Nanobody variants against ribosomal protein bL21

The target is large ribosomal subunit protein bL21, from Bacteria candidate phyla.

Target sequence: MDKNIENKKFAIIKLAGTQLKVFEGKQYEVNKLDGKKGDTLEIKDVLLVSDGENTKLGTPLVEGSKVVLEITSQKKDDKIDVFKYKSKSRYRRSAGHRSLISRVSVKEIV

Starting nanobody, numbered sequentially like the target: EVQLLESGGGEVQPGGSLRLSCAASGFTLGGSVMSWYRQAPGKQREWVSTIYAEGRIEYAESVKGRFTISRDNAKNTLYLQMSSLRAEDTAVYYCAKHIINYTGGRHEWVTYWGQGTLVTVKP

Modelled complex:
């Protein structure tokens, strides 16, 4: 009896210098991201989103889409939580180091 | 849209207690990184406490042992139970939601703020 696993919702994203095909509820290892265990990231670099019937292909990005990730572990967490010391609404910096690893869980594909 | 509405502030005597509430809408509070901050007159807004999506909790040293952060996921509401209040706890207290936007290889820390609720501890 064949199982049809192609019906799962997925996205293709650019994250930490690579392209990833991701599914909701699954975990992945990527080059280290900024932030700490427990932080939630919203990935806006979405190249493709599929719900099993319809596929949106980006040109180059799918506008309005995002993938919500939680950092579940990483070897060297940020020493200081940014949000505790930066009380402004927005703060920006470059992506993390490629020689280290973060483990992330996909919470939602929008 | 993300909305946060604080309530429960008021006047209290030293040593008293208050419970602050933050009603959240436009997102699921239980899966979010949520904080309380406060801003005393003439001072910068300062971090008070955080509850992470998985339930880990942290406090600023100045409130540890006196304040308790919690949430009720069924009511989509964040709480701060304050006890043993002191004059230096007088401030506008803010509920906050934290996310990290990732776009173009860059991390952007974004905080959504409520309107604040005033706590006054009489001298």
């Amino acid at each position: 009896m064949d199982k049809n696993i192609e019906n799962k919702k997925f996205a293709i994203i650019k994250l930490a210098g690579t392209q990833l095909k991701v599914f909701e509820g699954k975990q992945y290892e990527v080059n280290k991201l900024d932030g700490k265990k427990g932080d939630t990231l919203e990935i806006k670099d979405v190249l493709l989103v599929s719900d099993g019937e319809n596929t949106k292909l980006g040109t180059p990005l799918v506008e309005g889409s995002k993938v919500v990730l939680e950092i579940t572990s990483q070897k060297k967490d940020d020493k200081i939580d940014v949000f505790k010391y930066k009380s402004k609404s927005r703060y920006r910096r470059s992506a993390g180091h490629r020689s280290l690893i973060s483990r992330v869980s996909v919470k939602e594909i929008v | 849209e993300v909305q946060l509405l604080e309530s429960g502030g008021g006047e209290v005597q030293p040593g008293g207690s208050l419970r602050l509430s933050c009603a959240a809408s436009g997102f699921t509070l239980g899966g979010s990184v949520m904080s309380w901050y406060r801003q005393a007159p003439g001072k910068q807004r300062e971090w008070v406490s955080t509850i992470y999506a998985e339930g880990r909790i942290e406090y600023a040293e100045s409130v540890k042992g006196r304040f308790t952060i919690s949430r009720d996921n069924a009511k989509n509401t964040l709480y701060l139970q304050m006890s043993s209040l002191r004059a230096e706890d007088t401030a506008v207290y803010y509920c906050a939601k934290h996310i990290i936007n990732y776009t173009g290889g860059r991390h952007e820390w974004v905080t959504y703020w409520g309107q604040g609720t005033l706590v006054t501890v009489k001298p």

All structures and binding effects here are model predictions rather than measurements, so experiments might show something different.

What happens on mutating the binder's arginine 56 to glycine, in the CDR2 loop? The variant underperforms the starting design by a wide margin in silico, so the start remains the baseline, the design to beat. Arg56 hydrogen-bonds to the backbone of target Lys37, whereas the glycine variant cannot be placed reliably. Glycine removes a long, positive side chain and loosens the backbone, and either could matter more than the bond itself.

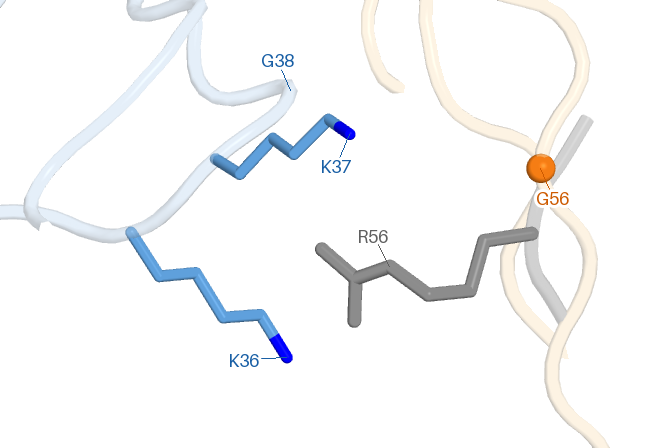
Binder arginine 56 to glycine near target Lys36, Lys37 and Gly38, with the old side chain gray, the new residue orange and the target blue. Each close-up shows one of several predicted models, with close polar atoms joined by dashes; the text counts only contacts that most of the models share.

How does tryptophan 109 to leucine, in the binder's CDR3, fare? It heavily underperforms in silico and is dropped. Trp109 rests against target Asp34, Val82, Tyr91 and Arg93, and its backbone pairs with that of Tyr91. With leucine, no convincing binding mode emerges. Leucine is also hydrophobic, so the missing ingredient may be a broad, flat aromatic ring.

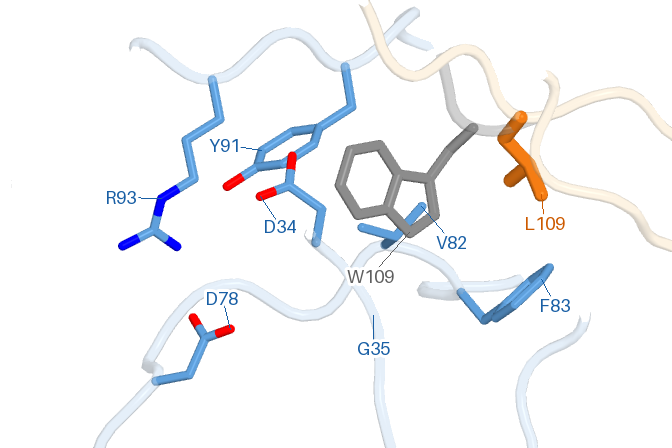
Binder tryptophan 109 to leucine, with target Asp34, Val82, Tyr91 and Arg93.

What if the binder takes arginine 56 to lysine along with isoleucine 100 to leucine in CDR3? The pair runs about level in silico, and the baseline stays. Lys56 holds no lasting contact with the target, which suggests that the bond to Lys37 is dispensable. Leu100 keeps its contact with target Leu41 and its backbone bond to Glu42, but trades Asp39 for Asp34 and loses the backbone bond to Thr40. Gains elsewhere, including a hydrogen bond from binder Tyr52 to target Lys84, may offset the losses.

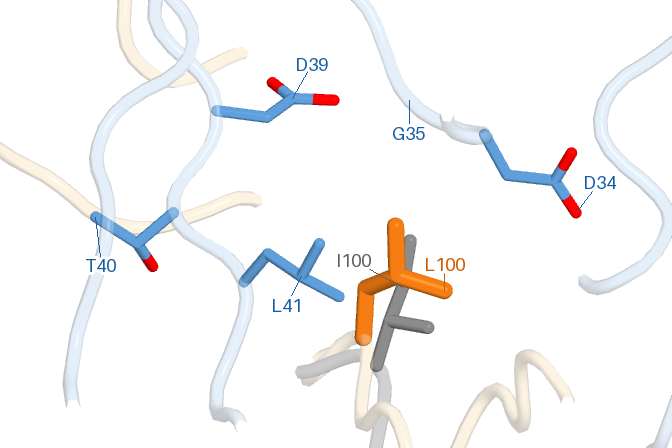
Binder isoleucine 100 to leucine, with target Asp34, Asp39, Thr40 and Leu41.

What comes of glutamate 54 to threonine in the binder's CDR2, with arginine 106 to threonine in CDR3? This round underperforms severely in silico, and neither mutation is kept. Glu54 lies near target Glu70, so removing its negative charge might be expected to ease repulsion, and Arg106 only grazes target Arg92 and Arg93. Yet the variant finds no dependable placement. The contacts do not explain this or single out either mutation.

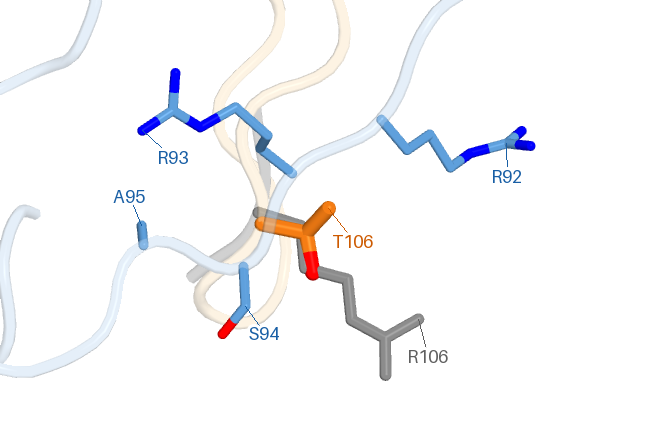
Binder arginine 106 to threonine, beside the target stretch from Arg92 to Ala95.

How about tyrosine 102 to phenylalanine with threonine 103 to serine, both in the binder's CDR3? In silico the pair greatly underperforms the baseline and is set aside. Tyr102 nestles against target Leu15 and Ile43, hydrogen-bonds to the backbone of Ala16, and pairs its own backbone with Glu42 and Lys44. Thr103 merely brushes target Lys44 and Asp45. The variant's position is too uncertain to read. Loss of the tyrosine hydroxyl is a plausible cause, although the round does not isolate it.

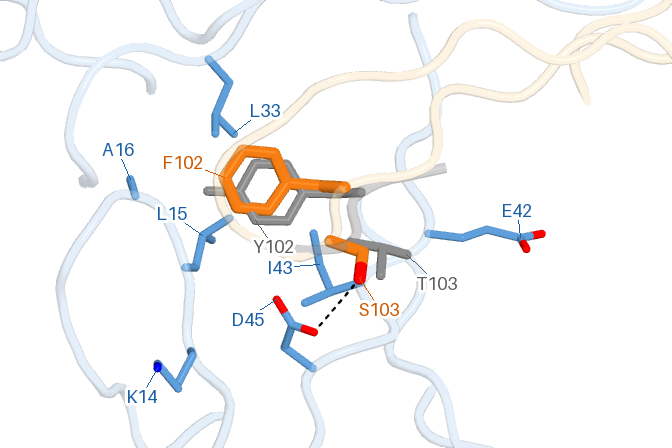
Binder tyrosine 102 to phenylalanine and threonine 103 to serine, with target Leu15, Ala16, Ile43 and Asp45.

What does glycine 31 to valine do in the binder's CDR1? It outperforms by a wide margin in silico and becomes the baseline. Gly31 hardly reaches target Thr40, whereas Val31 leans on Lys107 and Glu108 in a target strand. The nanobody shifts, its Thr28 gaining a hydrogen bond to target Glu108 and its Arg56 releasing target Lys37. Lysine and glutamate have hydrocarbon stems beneath their charged tips, and these probably give valine a surface to settle on.

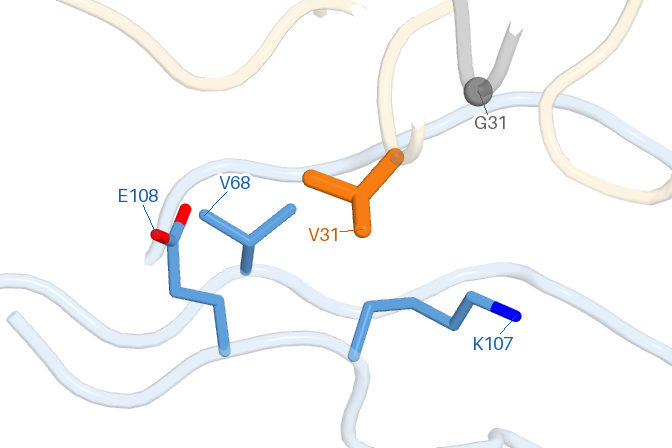
Binder glycine 31 to valine, with target Val68, Lys107 and Glu108.

And glycine 105 to tyrosine, in the binder's CDR3? This strongly underperforms the new baseline in silico, so glycine stays. Gly105 lightly touches target Asp45, while the tyrosine finds no stable partner. As the pose moves, binder Tyr102 switches its hydrogen bond from the backbone of target Ala16 to that of Asp34, and binder His107 loses its own bond to that Asp34 backbone. The loop may need glycine's small size or flexibility to position its neighbors.

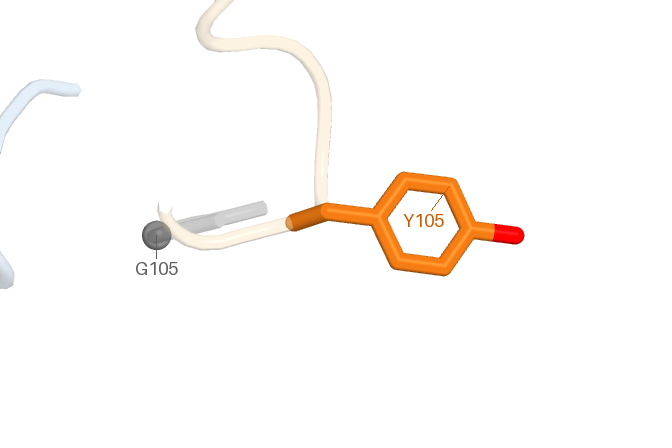
Binder glycine 105 to tyrosine, with the old binder laid onto the new pose and no target residue near enough to draw.

What follows from valine 31 to serine together with glutamate 54 to aspartate in the binder? The combination underperforms in silico and is not kept. Ser31 still meets target Lys107 but loses Glu108. Asp54 gains a hydrogen bond from its backbone to target Glu70, but gives up glutamate's packing there, and the like charges remain close. The pose also shifts. Reduced packing at either position could account for the decline.

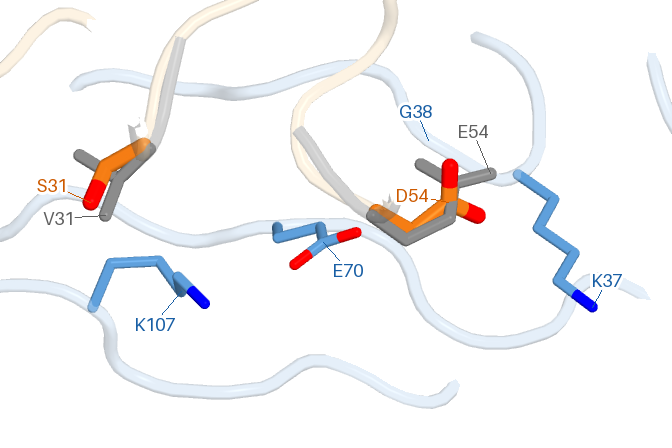
Binder valine 31 to serine and glutamate 54 to aspartate near target Glu70 and Lys107, with the old binder laid onto the new pose.

Where does histidine 107 to tyrosine, in CDR3, leave the binder? It roughly matches the baseline in silico, and histidine is retained. Both residues lie against target Leu33 and Asp34 and hydrogen-bond to the Asp34 backbone. Tyrosine adds contact with target Leu41 and Ala95 and backbone pairing with Arg93. However, the bond to the Asp34 side chain goes, and binder Tyr102 loses touch with target Leu41, so the changes may cancel.

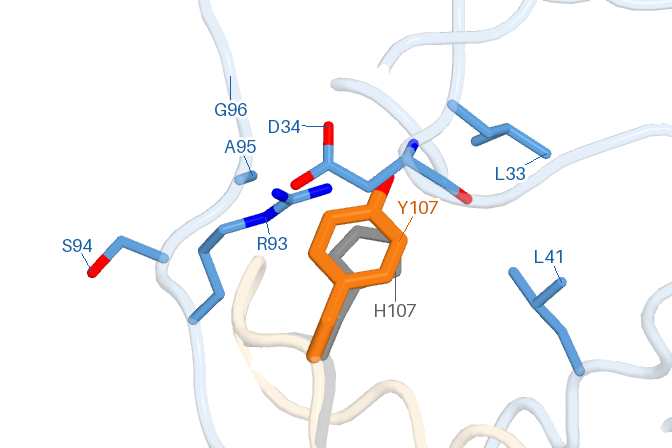
Binder histidine 107 to tyrosine near target Leu33, Asp34, Leu41 and Ala95, with the old binder overlaid on the new pose.

What about tyrosine 102 to arginine with threonine 103 to aspartate in the binder? The variant underperforms drastically in silico and is discarded. In the baseline, Tyr102 sits among target Leu15, Leu41 and Ile43, and Thr103 skims Lys44 and Asp45. The variant yields no trustworthy pose. Arginine's charge probably suits that hydrophobic patch poorly, and aspartate could be repelled by target Asp45.

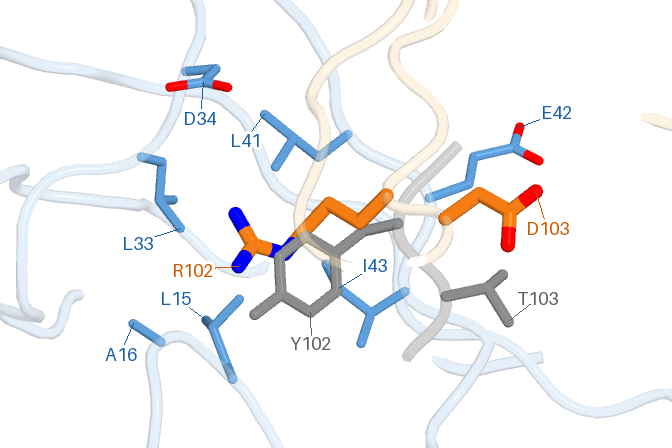
Binder tyrosine 102 to arginine and threonine 103 to aspartate near target Leu15, Leu41 and Ile43, with the variant laid onto the earlier pose.

How does the binder respond to isoleucine 99 to valine plus histidine 107 to phenylalanine, both in CDR3? It performs about the same in silico, leaving the baseline in place. Val99 keeps isoleucine's contact with target Glu42 and adds Leu41. Phe107 touches target Leu33, Asp34 and Leu41 but lacks histidine's hydrogen bonds, and binder Tyr102 again loses Leu41. Position 107 seems to accept several aromatic rings, though one mutation could be masking the other.

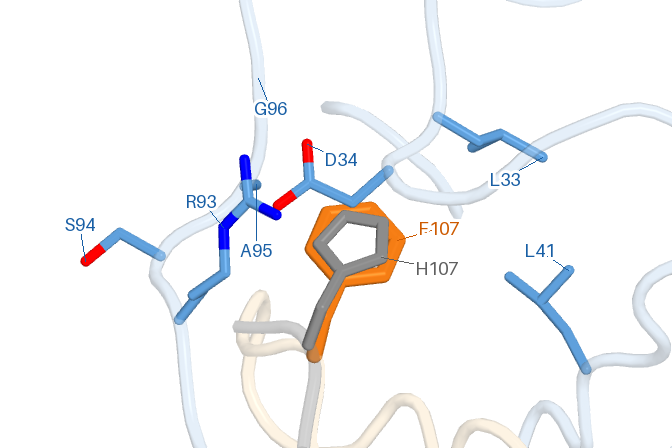
Binder histidine 107 to phenylalanine near target Leu33, Asp34 and Leu41, with the old binder overlaid on the new pose.

What is the effect of tyrosine 52 to histidine and alanine 53 to tyrosine in the binder's CDR2? Together they underperform in silico, and both are left behind. Tyr52 lies against target Gly38, which histidine scarcely reaches. Tyr53 presses on target Glu70 and Lys107, which alanine only grazes. A glycine leaves the backbone exposed for a ring to cover, so losing that cover may cost more than the new contacts return, or the added bulk may itself be unhelpful.

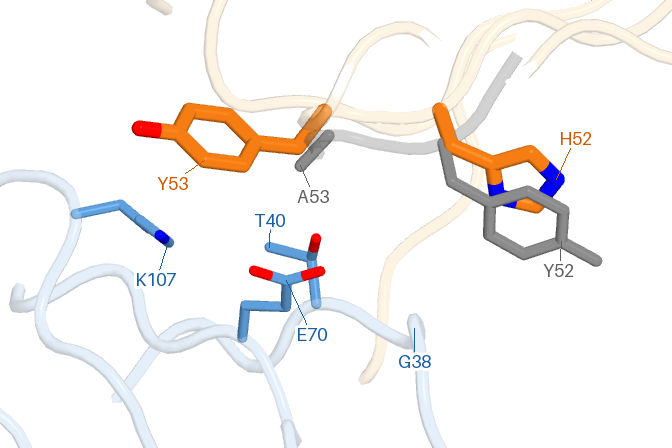
Binder tyrosine 52 to histidine and alanine 53 to tyrosine, with target Gly38, Thr40, Glu70 and Lys107.

What if the binder pairs isoleucine 99 to valine with threonine 103 to serine? This round outperforms the baseline in silico, and both mutations carry forward. Val99 again adds target Leu41 to its contact with Glu42, and Ser103 settles against target Lys44, which threonine only brushes. Smaller side chains may let CDR3 fit this stretch more closely, although neither can take sole credit. Serine's presence here also points toward Phe102 as the problem in their earlier pairing.

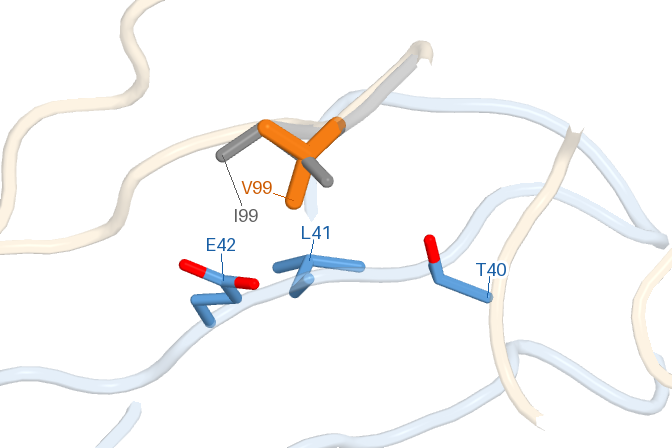
Binder isoleucine 99 to valine, with target Thr40, Leu41 and Glu42.

How do asparagine 101 to valine and tryptophan 109 to tyrosine play out in the binder's CDR3? They outperform in silico and join the baseline. Asn101 makes only glancing contact with target Glu42 and Lys44, while Val101 rests on Lys44, plausibly along its hydrocarbon stem. Trp109, which by now leans only on target Asp34, gives way to a tyrosine that hydrogen-bonds to the backbone of Gly35. The backbone of binder Gly105 also gains a bond to target Asp45. Unlike leucine, tyrosine keeps position 109 aromatic, but the gain could come from either mutation.

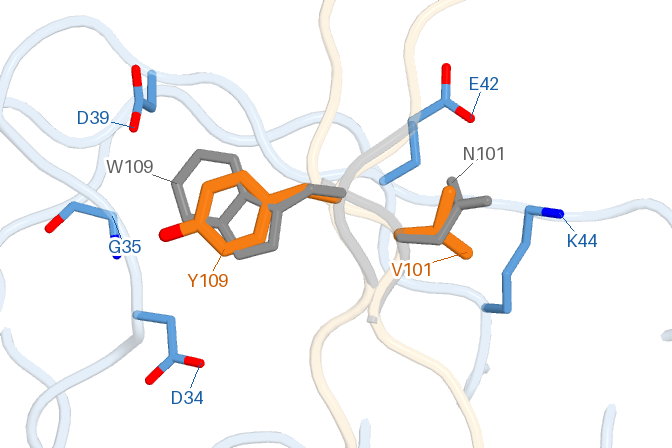
Binder asparagine 101 to valine and tryptophan 109 to tyrosine, with target Asp34, Gly35, Glu42 and Lys44.

What changes with valine 31 to isoleucine in the binder? The result is about even in silico, so valine stays. Isoleucine keeps target Lys107 and Glu108 and also reaches Val68, while binder Val33 loses contact with target Thr40. A branched hydrophobic side chain seems sufficient here, with no clear reward for the extra carbon.

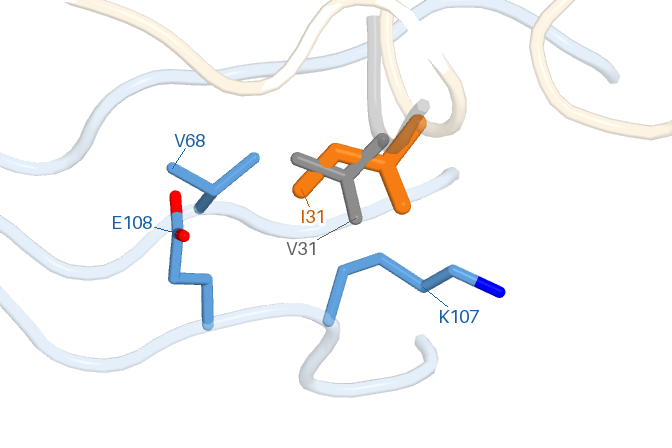
Binder valine 31 to isoleucine, with target Val68, Lys107 and Glu108.

And what of valine 99 to leucine with serine 103 to glutamate in the binder? The pair underperforms in silico and is not adopted. Leu99 keeps target Glu42 but loses Leu41, while Glu103 touches target Lys44, as serine does, without forming a salt bridge. The pose shifts, breaking the salt bridge from binder Lys97 to target Glu42 and the hydrogen bonds from binder Tyr102 and Gly105 to target Ala16 and Asp45, respectively. New bonds to target Asp34 apparently do not compensate. The larger side chains may nudge CDR3 out of place.

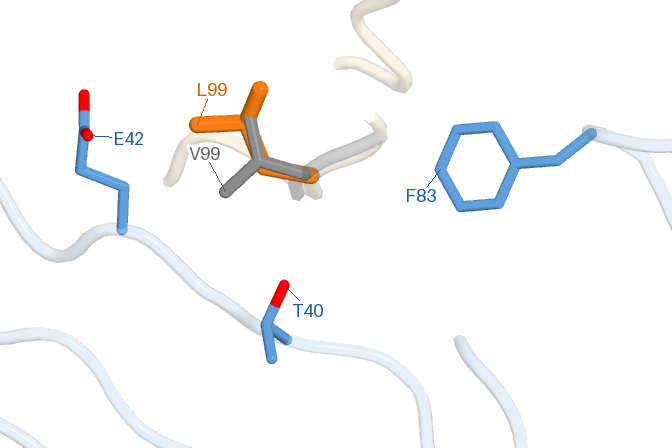
Binder valine 99 to leucine near target Thr40, Glu42 and Phe83, with the old binder laid onto the new pose.

The best design overall carries glycine 31 to valine, isoleucine 99 to valine, asparagine 101 to valine, threonine 103 to serine and tryptophan 109 to tyrosine. It far outperforms the start in silico, and its interface is predicted with confidence.

Final sequence: EVQLLESGGGEVQPGGSLRLSCAASGFTLGVSVMSWYRQAPGKQREWVSTIYAEGRIEYAESVKGRFTISRDNAKNTLYLQMSSLRAEDTAVYYCAKHVIVYSGGRHEYVTYWGQGTLVTVKP

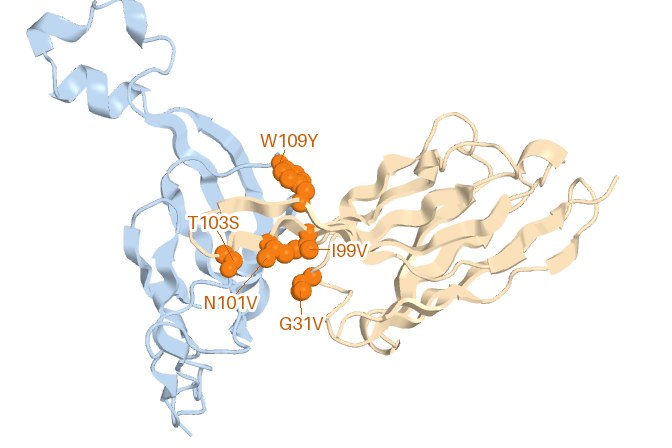
The whole final complex, with the target pale blue, the binder pale orange and the side chains that differ from the start as orange spheres.

The predictions favor a binder whose CDR3 runs along the target from Asp39 to Asp45. Binder Ile100 and Tyr102 carry the backbone pairing with target Thr40, Glu42 and Lys44, and the tyrosine also meets Leu15 and Ile43 and bonds to Ala16. Around them, the favored binder has compact side chains, with valine at 99 and 101, serine at 103 and glycine at 105. It has aromatic rings at 107 and 109, facing the target loop from Leu33 to Gly35. The clearest single gain comes at binder position 31, where valine or isoleucine can rest on target Lys107 and Glu108.

The predictions disfavor glycine at binder position 56, tyrosine at 105 and leucine at 109. With less certainty, because the mutations come in pairs, they also argue against replacing the binder's Tyr102, Tyr52, Glu54 or Arg106, and against serine at 31, leucine at 99 or an acidic residue at 103.